The target was a DUF2513 domain-containing protein from a Gemmatimonadales bacterium.

Target sequence: MKRDSILLARILKTIEAAPYDFSDTPLDLDLEGYSEDAIAYHVLLLHEAGMITASTHGISDDGRIRPRPIRLTWKGHEYLERTANGMSEEA

Starting minibinder sequence: SSEAVFRRAARGSRRVVRFTERFGATEEEREFAKEVEDKVYEKLASLPPEKQREYGREFSRIQETQDPEEHIKRGIKLLKKVLAEQ

Backbone model:
């Protein structure tokens, strides 16, 4: 499965927009147009990259164990701030 | 936003319902999930945002339960709790 930079950004922004209650309860992402497999794979990539914390124990409605996002890390916040500060130039 | 809080709770509840429909050990458990799906959705929509947030967290915690029997037991209990909410 190819890495989708649009999906990565949407996942990070969705986590950022959610209030954090210190319970470490994973979020149920609401991302139209993406399969559960695509979302789970990109959550895994973000966790691997250190941009989010995640549960690795969650069980999906199909019985598979899939990573579930909890919050942004410091690195995840820096990534979003960097992209918001206008690195979108045509080269 | 209160819409995002509702949508997350509704998504969590549907995931719990789908798990029970698929893996319920008895016909009664599977039929219960099918029977209450829309009623739970409508009930959640009618609740204040604080309750929606609380139920969303509860449904999310059930999804962290890997044992199928326990997942279904907790799921059915929570679905009934939502339907009983005043």

All structures and binding effects described here were computational predictions, not experimental measurements.

## Mutant 1: Q63A

For the Q63A mutant, the predicted affinity improved over the starting design. Q63, in binder helix 3, had hydrogen-bonded to target D28 and R68. Alanine gave up those bonds but still rested against R68 and kept the backbone-to-backbone hydrogen bond with target I59.

Contacts also shifted in helix 1. Binder R7 gained a hydrogen bond to the backbone of target D30, binder R11 met target E36, and binder R15 traded its salt bridge with E36 for contact with target S60. The smaller side chain may have let the whole interface settle more favorably. Q63A was kept, and this design became the reference.

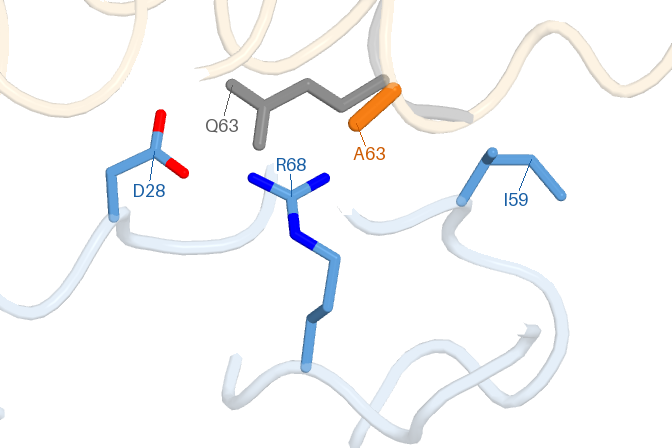
Q63A beside target D28, I59 and R68, with the old side chain in gray, the new one in orange and target residues in blue. In every panel, a dashed line is a polar contact in that particular model; the discussion ignores those that don't recur across predictions.

## Mutant 2: R22Y

The R22Y mutant looked like a large step backward in predicted binding. In the reference, R22 of binder helix 1 donated a hydrogen bond to the backbone of target D61, in an acidic loop. With tyrosine, the binder could not be placed reliably on the target. A rigid, neutral ring was probably a poor substitute for a flexible, positive side chain beside this loop.

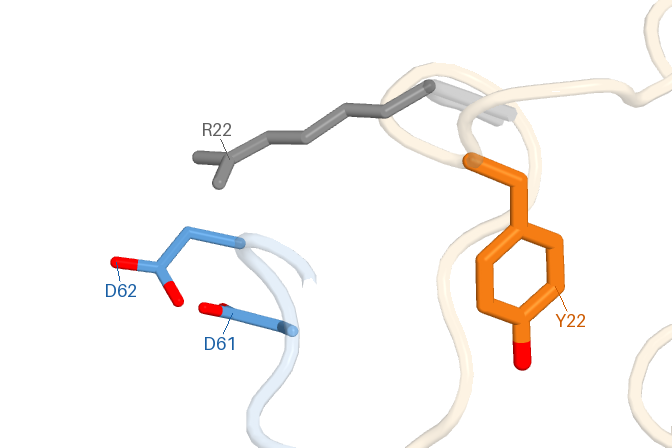
R22Y laid onto the reference pose, near target D61 and D62.

## Mutant 3: R15K/F23Y

With R15K/F23Y, the binder was predicted to hold the target far less firmly. Both positions lay in helix 1. Binder R15 had formed a salt bridge with target D28 and touched target S60 and D61, while binder F23 had lain against target D62 and G63.

The mutant gave no dependable bound structure. Lysine may have lacked the reach of arginine, or the tyrosine hydroxyl may have crowded the target loop, but the effects could not be separated. Neither change was kept.

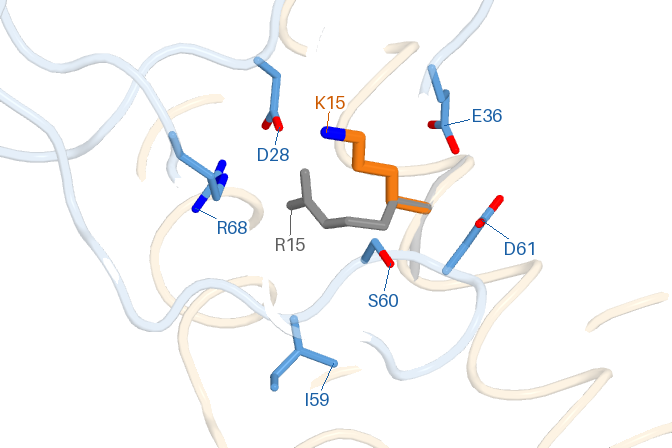
R15K overlaid on the reference pose, among target D28, E36, I59, S60, D61 and R68.

## Mutant 4: R22E

For the R22E mutant, the computed affinity declined steeply. Glutamate could not donate the hydrogen bond that binder R22 had made to the backbone of target D61, and no convincing binding arrangement emerged. Repulsion from target D61 and D62 was plausible. Because neutral tyrosine had also fared badly, however, the loss of arginine itself was the simpler explanation.

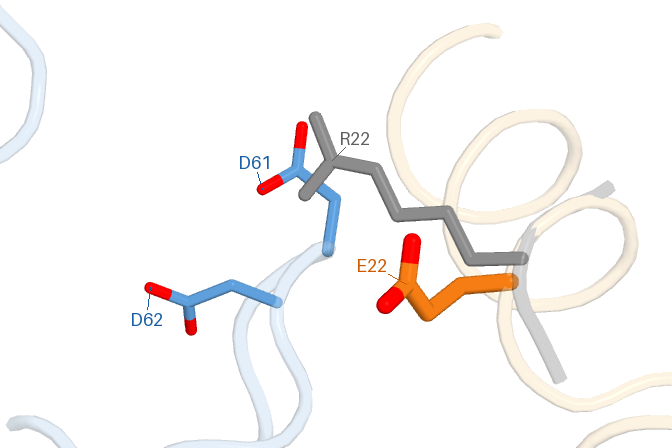
R22E superimposed on the reference pose, with target D61 and D62.

## Mutant 5: R11L

The R11L mutant looked like a major setback for modelled binding. R11, in binder helix 1, had lain against target D28 and formed a salt bridge with target E36. Leucine touched target D28 and D30 but offered no charge to these acidic residues.

Nearby, binder R7 lost its hydrogen bond and salt bridge to target D30, and binder R15 lost contact with target S60. New contacts from binder R8 to target T25 and L27 evidently did not compensate. The result suggested that this patch needed charge pairing as well as packing, and the reference stood.

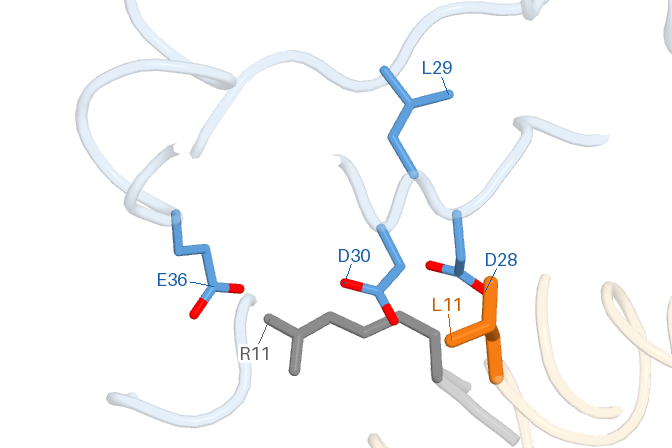
R11L beside target D28, L29, D30 and E36.

## Mutant 6: E64D

With E64D, the binder was expected to hold the target less firmly. E64, in binder helix 3, had rested on target P26, hydrogen-bonded to target S55 and formed a salt bridge with target R68. Aspartate preserved the polar interactions but leaned on target H57 instead of P26, and binder A63 lost contact with R68. Since the charge was unchanged, the extra methylene of glutamate probably mattered for the fit.

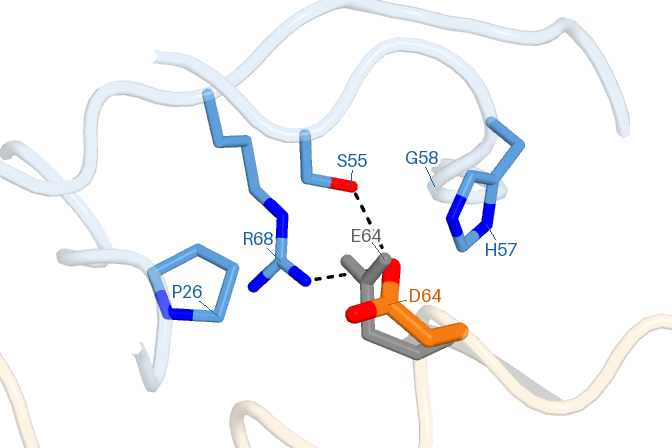
E64D among target P26, S55, H57, G58 and R68.

## Mutant 7: R7L/R57E

For the R7L/R57E mutant, the predicted affinity fell sharply. R7 in binder helix 1 had engaged both the backbone and the carboxylate of target D30. R57 in binder helix 3 had paired with target D21 and touched target T25.

No trustworthy complex was obtained. One change removed a positive charge facing an aspartate, and the other reversed such a charge, so either or both could have caused the decline. The reference kept its arginines.

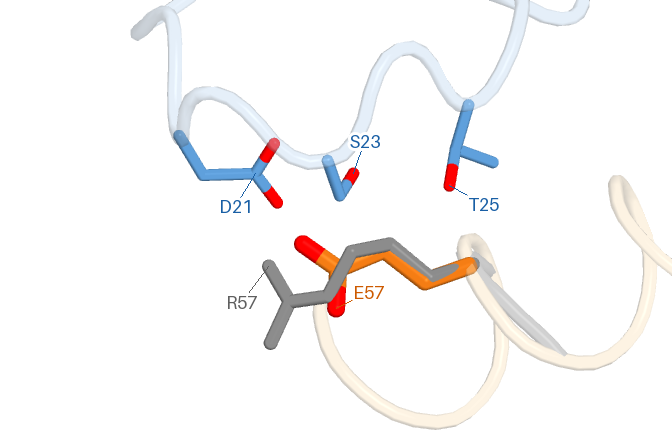
R57E laid onto the reference pose, near target D21, S23 and T25.

## Mutant 8: R7Y/R8F

In the predictions, the R7Y/R8F mutant looked like a long step backward. Binder R7 had been bonded to target D30, whereas its helix 1 neighbor R8 had only grazed target A18, P19, L27 and D28. The mutant's position on the target was uncertain. Replacing positive side chains with bulky rings likely suited this acidic surface poorly. Both mutants lacking R7 had done badly, although neither tested that position alone.

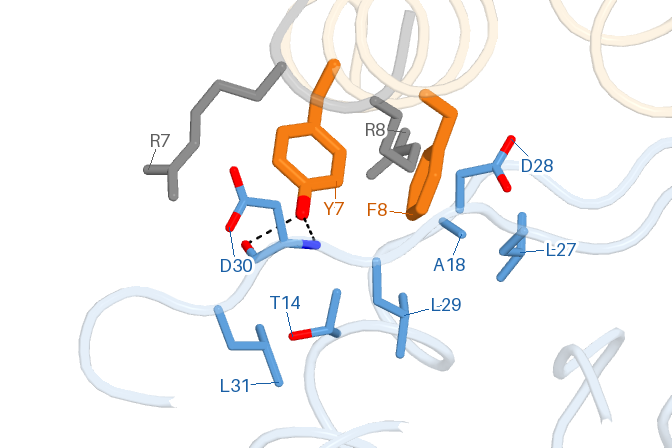
R7Y/R8F with nearby target residues, including A18, L27, D28 and D30.

## Mutant 9: S60A

With S60A, the modelled binder held the target less firmly. The hydroxyl of binder S60, in helix 3, had hydrogen-bonded to target R68 and to the backbone of target P26. Alanine retained only the bond from its own backbone to R68.

Binder R11 and A63 also lost their packing against target E36 and R68, respectively, although binder R8 gained contact with target D28. The serine hydroxyl thus appeared to help seat helix 3, and it was retained.

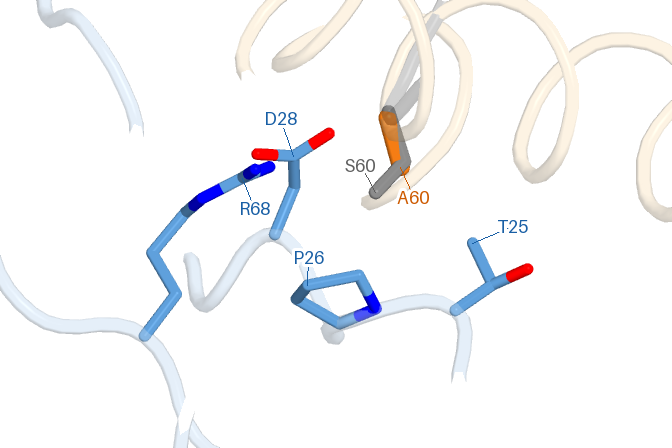
S60A beside target T25, P26, D28 and R68.

## Mutant 10: S60E

For the S60E mutant, the expected affinity declined greatly. Binder S60 had bridged target P26 and R68, and glutamate might in principle have paired with that arginine, but no well-defined binding mode resulted. The longer side chain may have been too large for the site, or been repelled by target D28. Together with S60A, this pointed to a need for a small hydrogen-bonding residue.

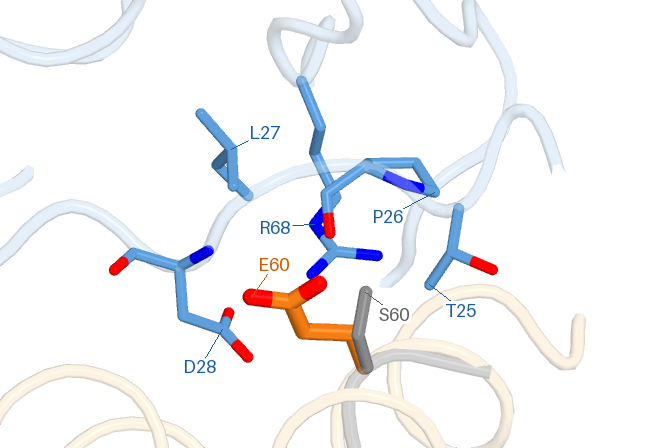
S60E overlaid on the reference pose, among target T25, P26, L27, D28 and R68.

## Mutant 11: E64F

The E64F mutant looked much weaker than the reference in computed binding. Phenylalanine could supply neither the hydrogen bond to target S55 nor the salt bridge to target R68 that binder E64 had made. Aromatic rings often stack well on proline, but the predicted complex was too uncertain to establish any such benefit at target P26. Losing the carboxylate, perhaps compounded by added bulk, was the likely cost.

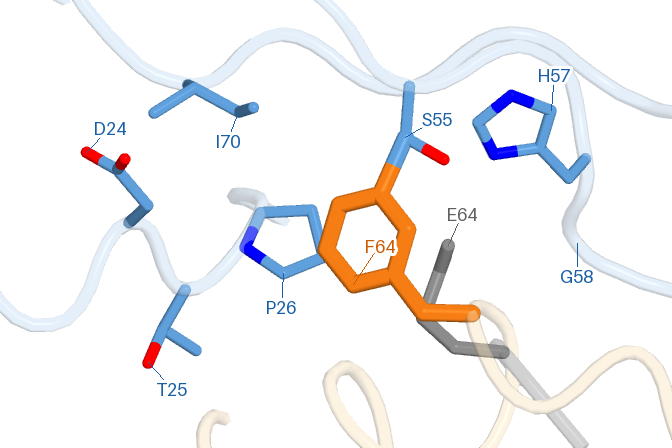
E64F with surrounding target residues, including P26, S55, H57 and I70.

## Mutant 12: F19Q/E64H

With F19Q/E64H, the binder was predicted to grip the target much less firmly. F19, in binder helix 1, had pressed against target I59 and D61, and glutamine replaced its nonpolar ring with a polar amide. Histidine at binder position 64 removed the negative charge facing target R68. The new contacts could not be assigned reliably. The decline agreed with the other results at position 64, but the share due to F19Q remained unknown.

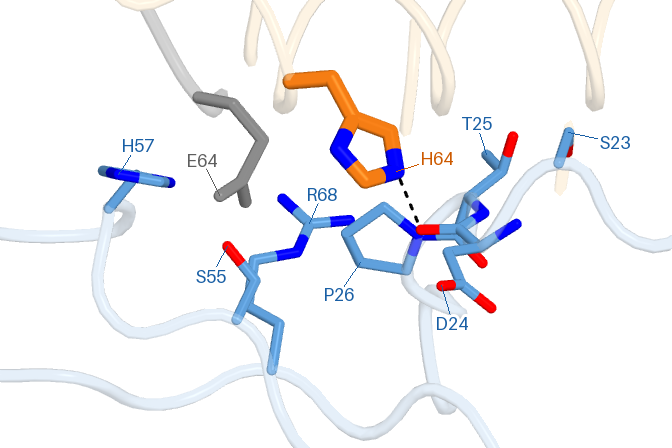
E64H near target P26, S55, H57 and R68.

## Mutant 13: F59L

For the F59L mutant, the predicted affinity held roughly steady. Position 59 lay in binder helix 3, and neither phenylalanine nor leucine made persistent contact with the target, which probably explained the tolerance. Binder R7 lost its hydrogen bond to the backbone of target D30, and binder R57 and E64 lost their packing against target T25 and P26, respectively, at no evident cost. The change was not carried forward.

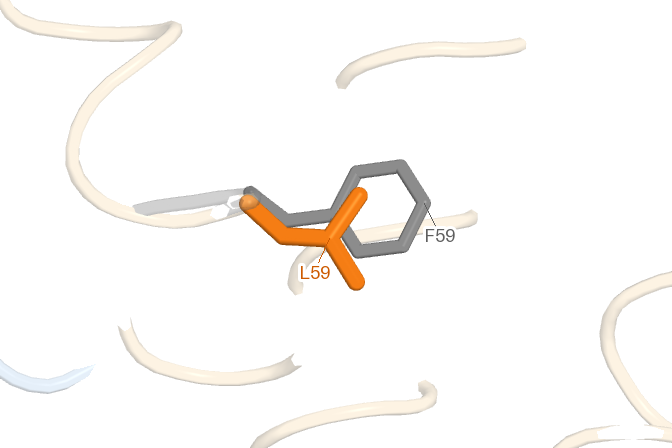
F59L, with no target residue close enough to be drawn.

## Mutant 14: E64Y

The E64Y mutant looked like a severe loss in modelled affinity. A tyrosine hydroxyl could in principle have hydrogen-bonded to target S55, as binder E64 had, but could not replace the salt bridge to target R68. The binder again found no clear placement. Tyrosine, like phenylalanine, therefore suggested that this site preferred an acid to a large neutral ring.

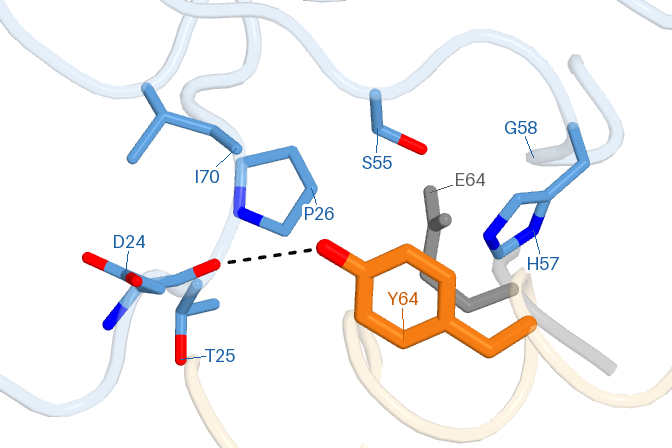
E64Y among target residues including P26, S55, H57 and I70.

## Mutant 15: R18Q

With R18Q, the binder was predicted to hold the target about as firmly. R18, in binder helix 1, had touched target D61 without forming a salt bridge, and glutamine preserved that contact. Elsewhere, binder R7 lost its hydrogen bond to the backbone of target D30. Charge at position 18 seemed dispensable despite the neighboring aspartate, but with no gain the reference was unchanged.

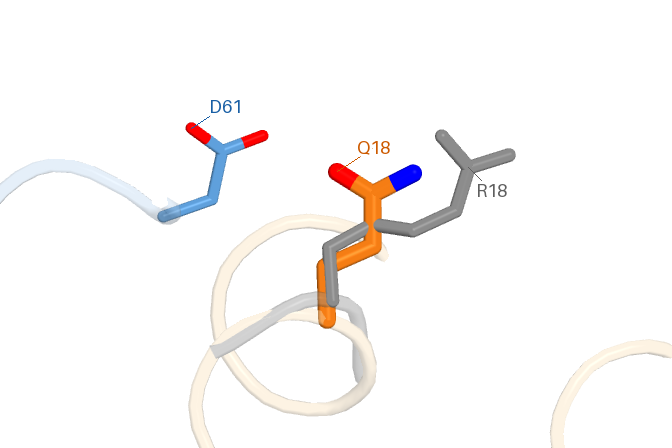
R18Q beside target D61.

## Mutant 16: R11K/R57K

For the R11K/R57K mutant, the computed affinity improved. K11 in binder helix 1 kept the salt bridge to target E36 and the contact with target D28, though it no longer lay closely against E36. K57 in binder helix 3 kept the salt bridge to target D21 and the contact with target T25. Binder R8 also came to rest against D28.

Unlike the earlier changes at these positions, both preserved positive charge. The slimmer lysines may have fitted more easily, but the similar contacts did not clearly explain the gain, and neither change could be credited alone. Both were kept, making Q63A/R11K/R57K the reference.

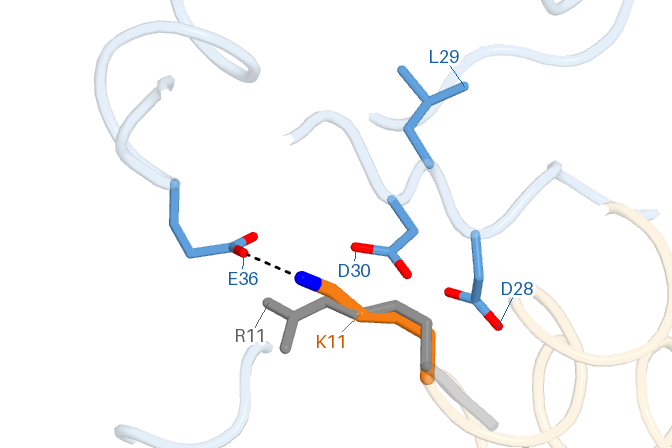
R11K beside target D28, L29, D30 and E36.

## Mutant 17: R22E

Made in the new reference, the R22E mutant again looked like a large step backward in predicted binding. Binder R22 now only brushed target D61 and D62, yet glutamate left the binder without a reliable docked position. Direct contacts did not explain so large an effect. Longer-range attraction between arginine and the acidic loop may have mattered, which would also fit the R22Y result.

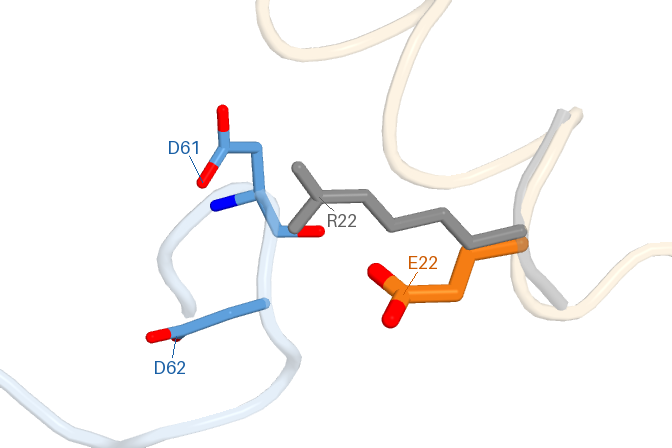
R22E laid onto the pose of the new reference, near target D61 and D62.

## The resulting design and the target's preferences

The best design overall was mutant 16, carrying R11K/R57K/Q63A. It was predicted to bind better than the starting design, and its interface was modelled with confidence.

Final sequence: SSEAVFRRAAKGSRRVVRFTERFGATEEEREFAKEVEDKVYEKLASLPPEKQREYGKEFSRIAETQDPEEHIKRGIKLLKKVLAEQ

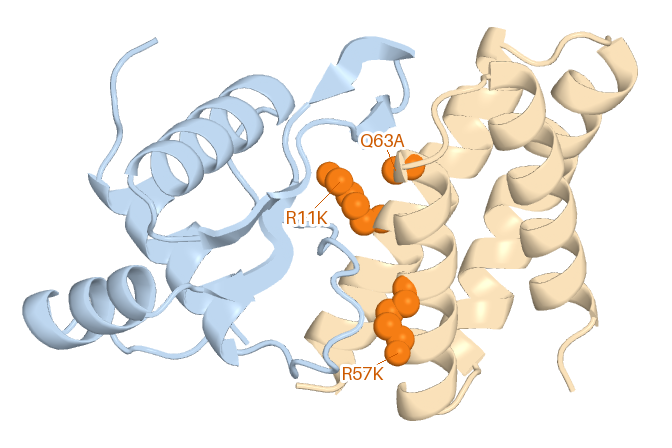
The whole final complex, with the target in pale blue, the binder in pale orange and the side chains changed by R11K/R57K/Q63A as orange spheres.

The predictions favored positive side chains facing the target's acidic residues: binder R7 at target D30, binder K11 at target E36, binder R15 at target D28 and binder K57 at target D21. Lysine was preferred at positions 11 and 57 when introduced as a pair. Along the target loop from I59 to G63, binder F19 and F23 supplied aromatic packing, with arginine favored at position 22. Binder positions 7, 15, 19, 23 and 57 were changed only in combinations, so their individual requirements were less certain.

Around target P26 and R68, the predictions favored a close fit from binder helix 3: a small hydroxyl-bearing serine at 60, alanine rather than glutamine at 63 with its backbone bonded to target I59, and glutamate at 64 for both charge and reach. Binder positions 18 and 59 tolerated the changes tried. The changes to avoid, as computed, were removing the positive charge at 11 or 22, stripping the hydroxyl or placing glutamate at 60, and shortening the acid at 64 or replacing it with a ring.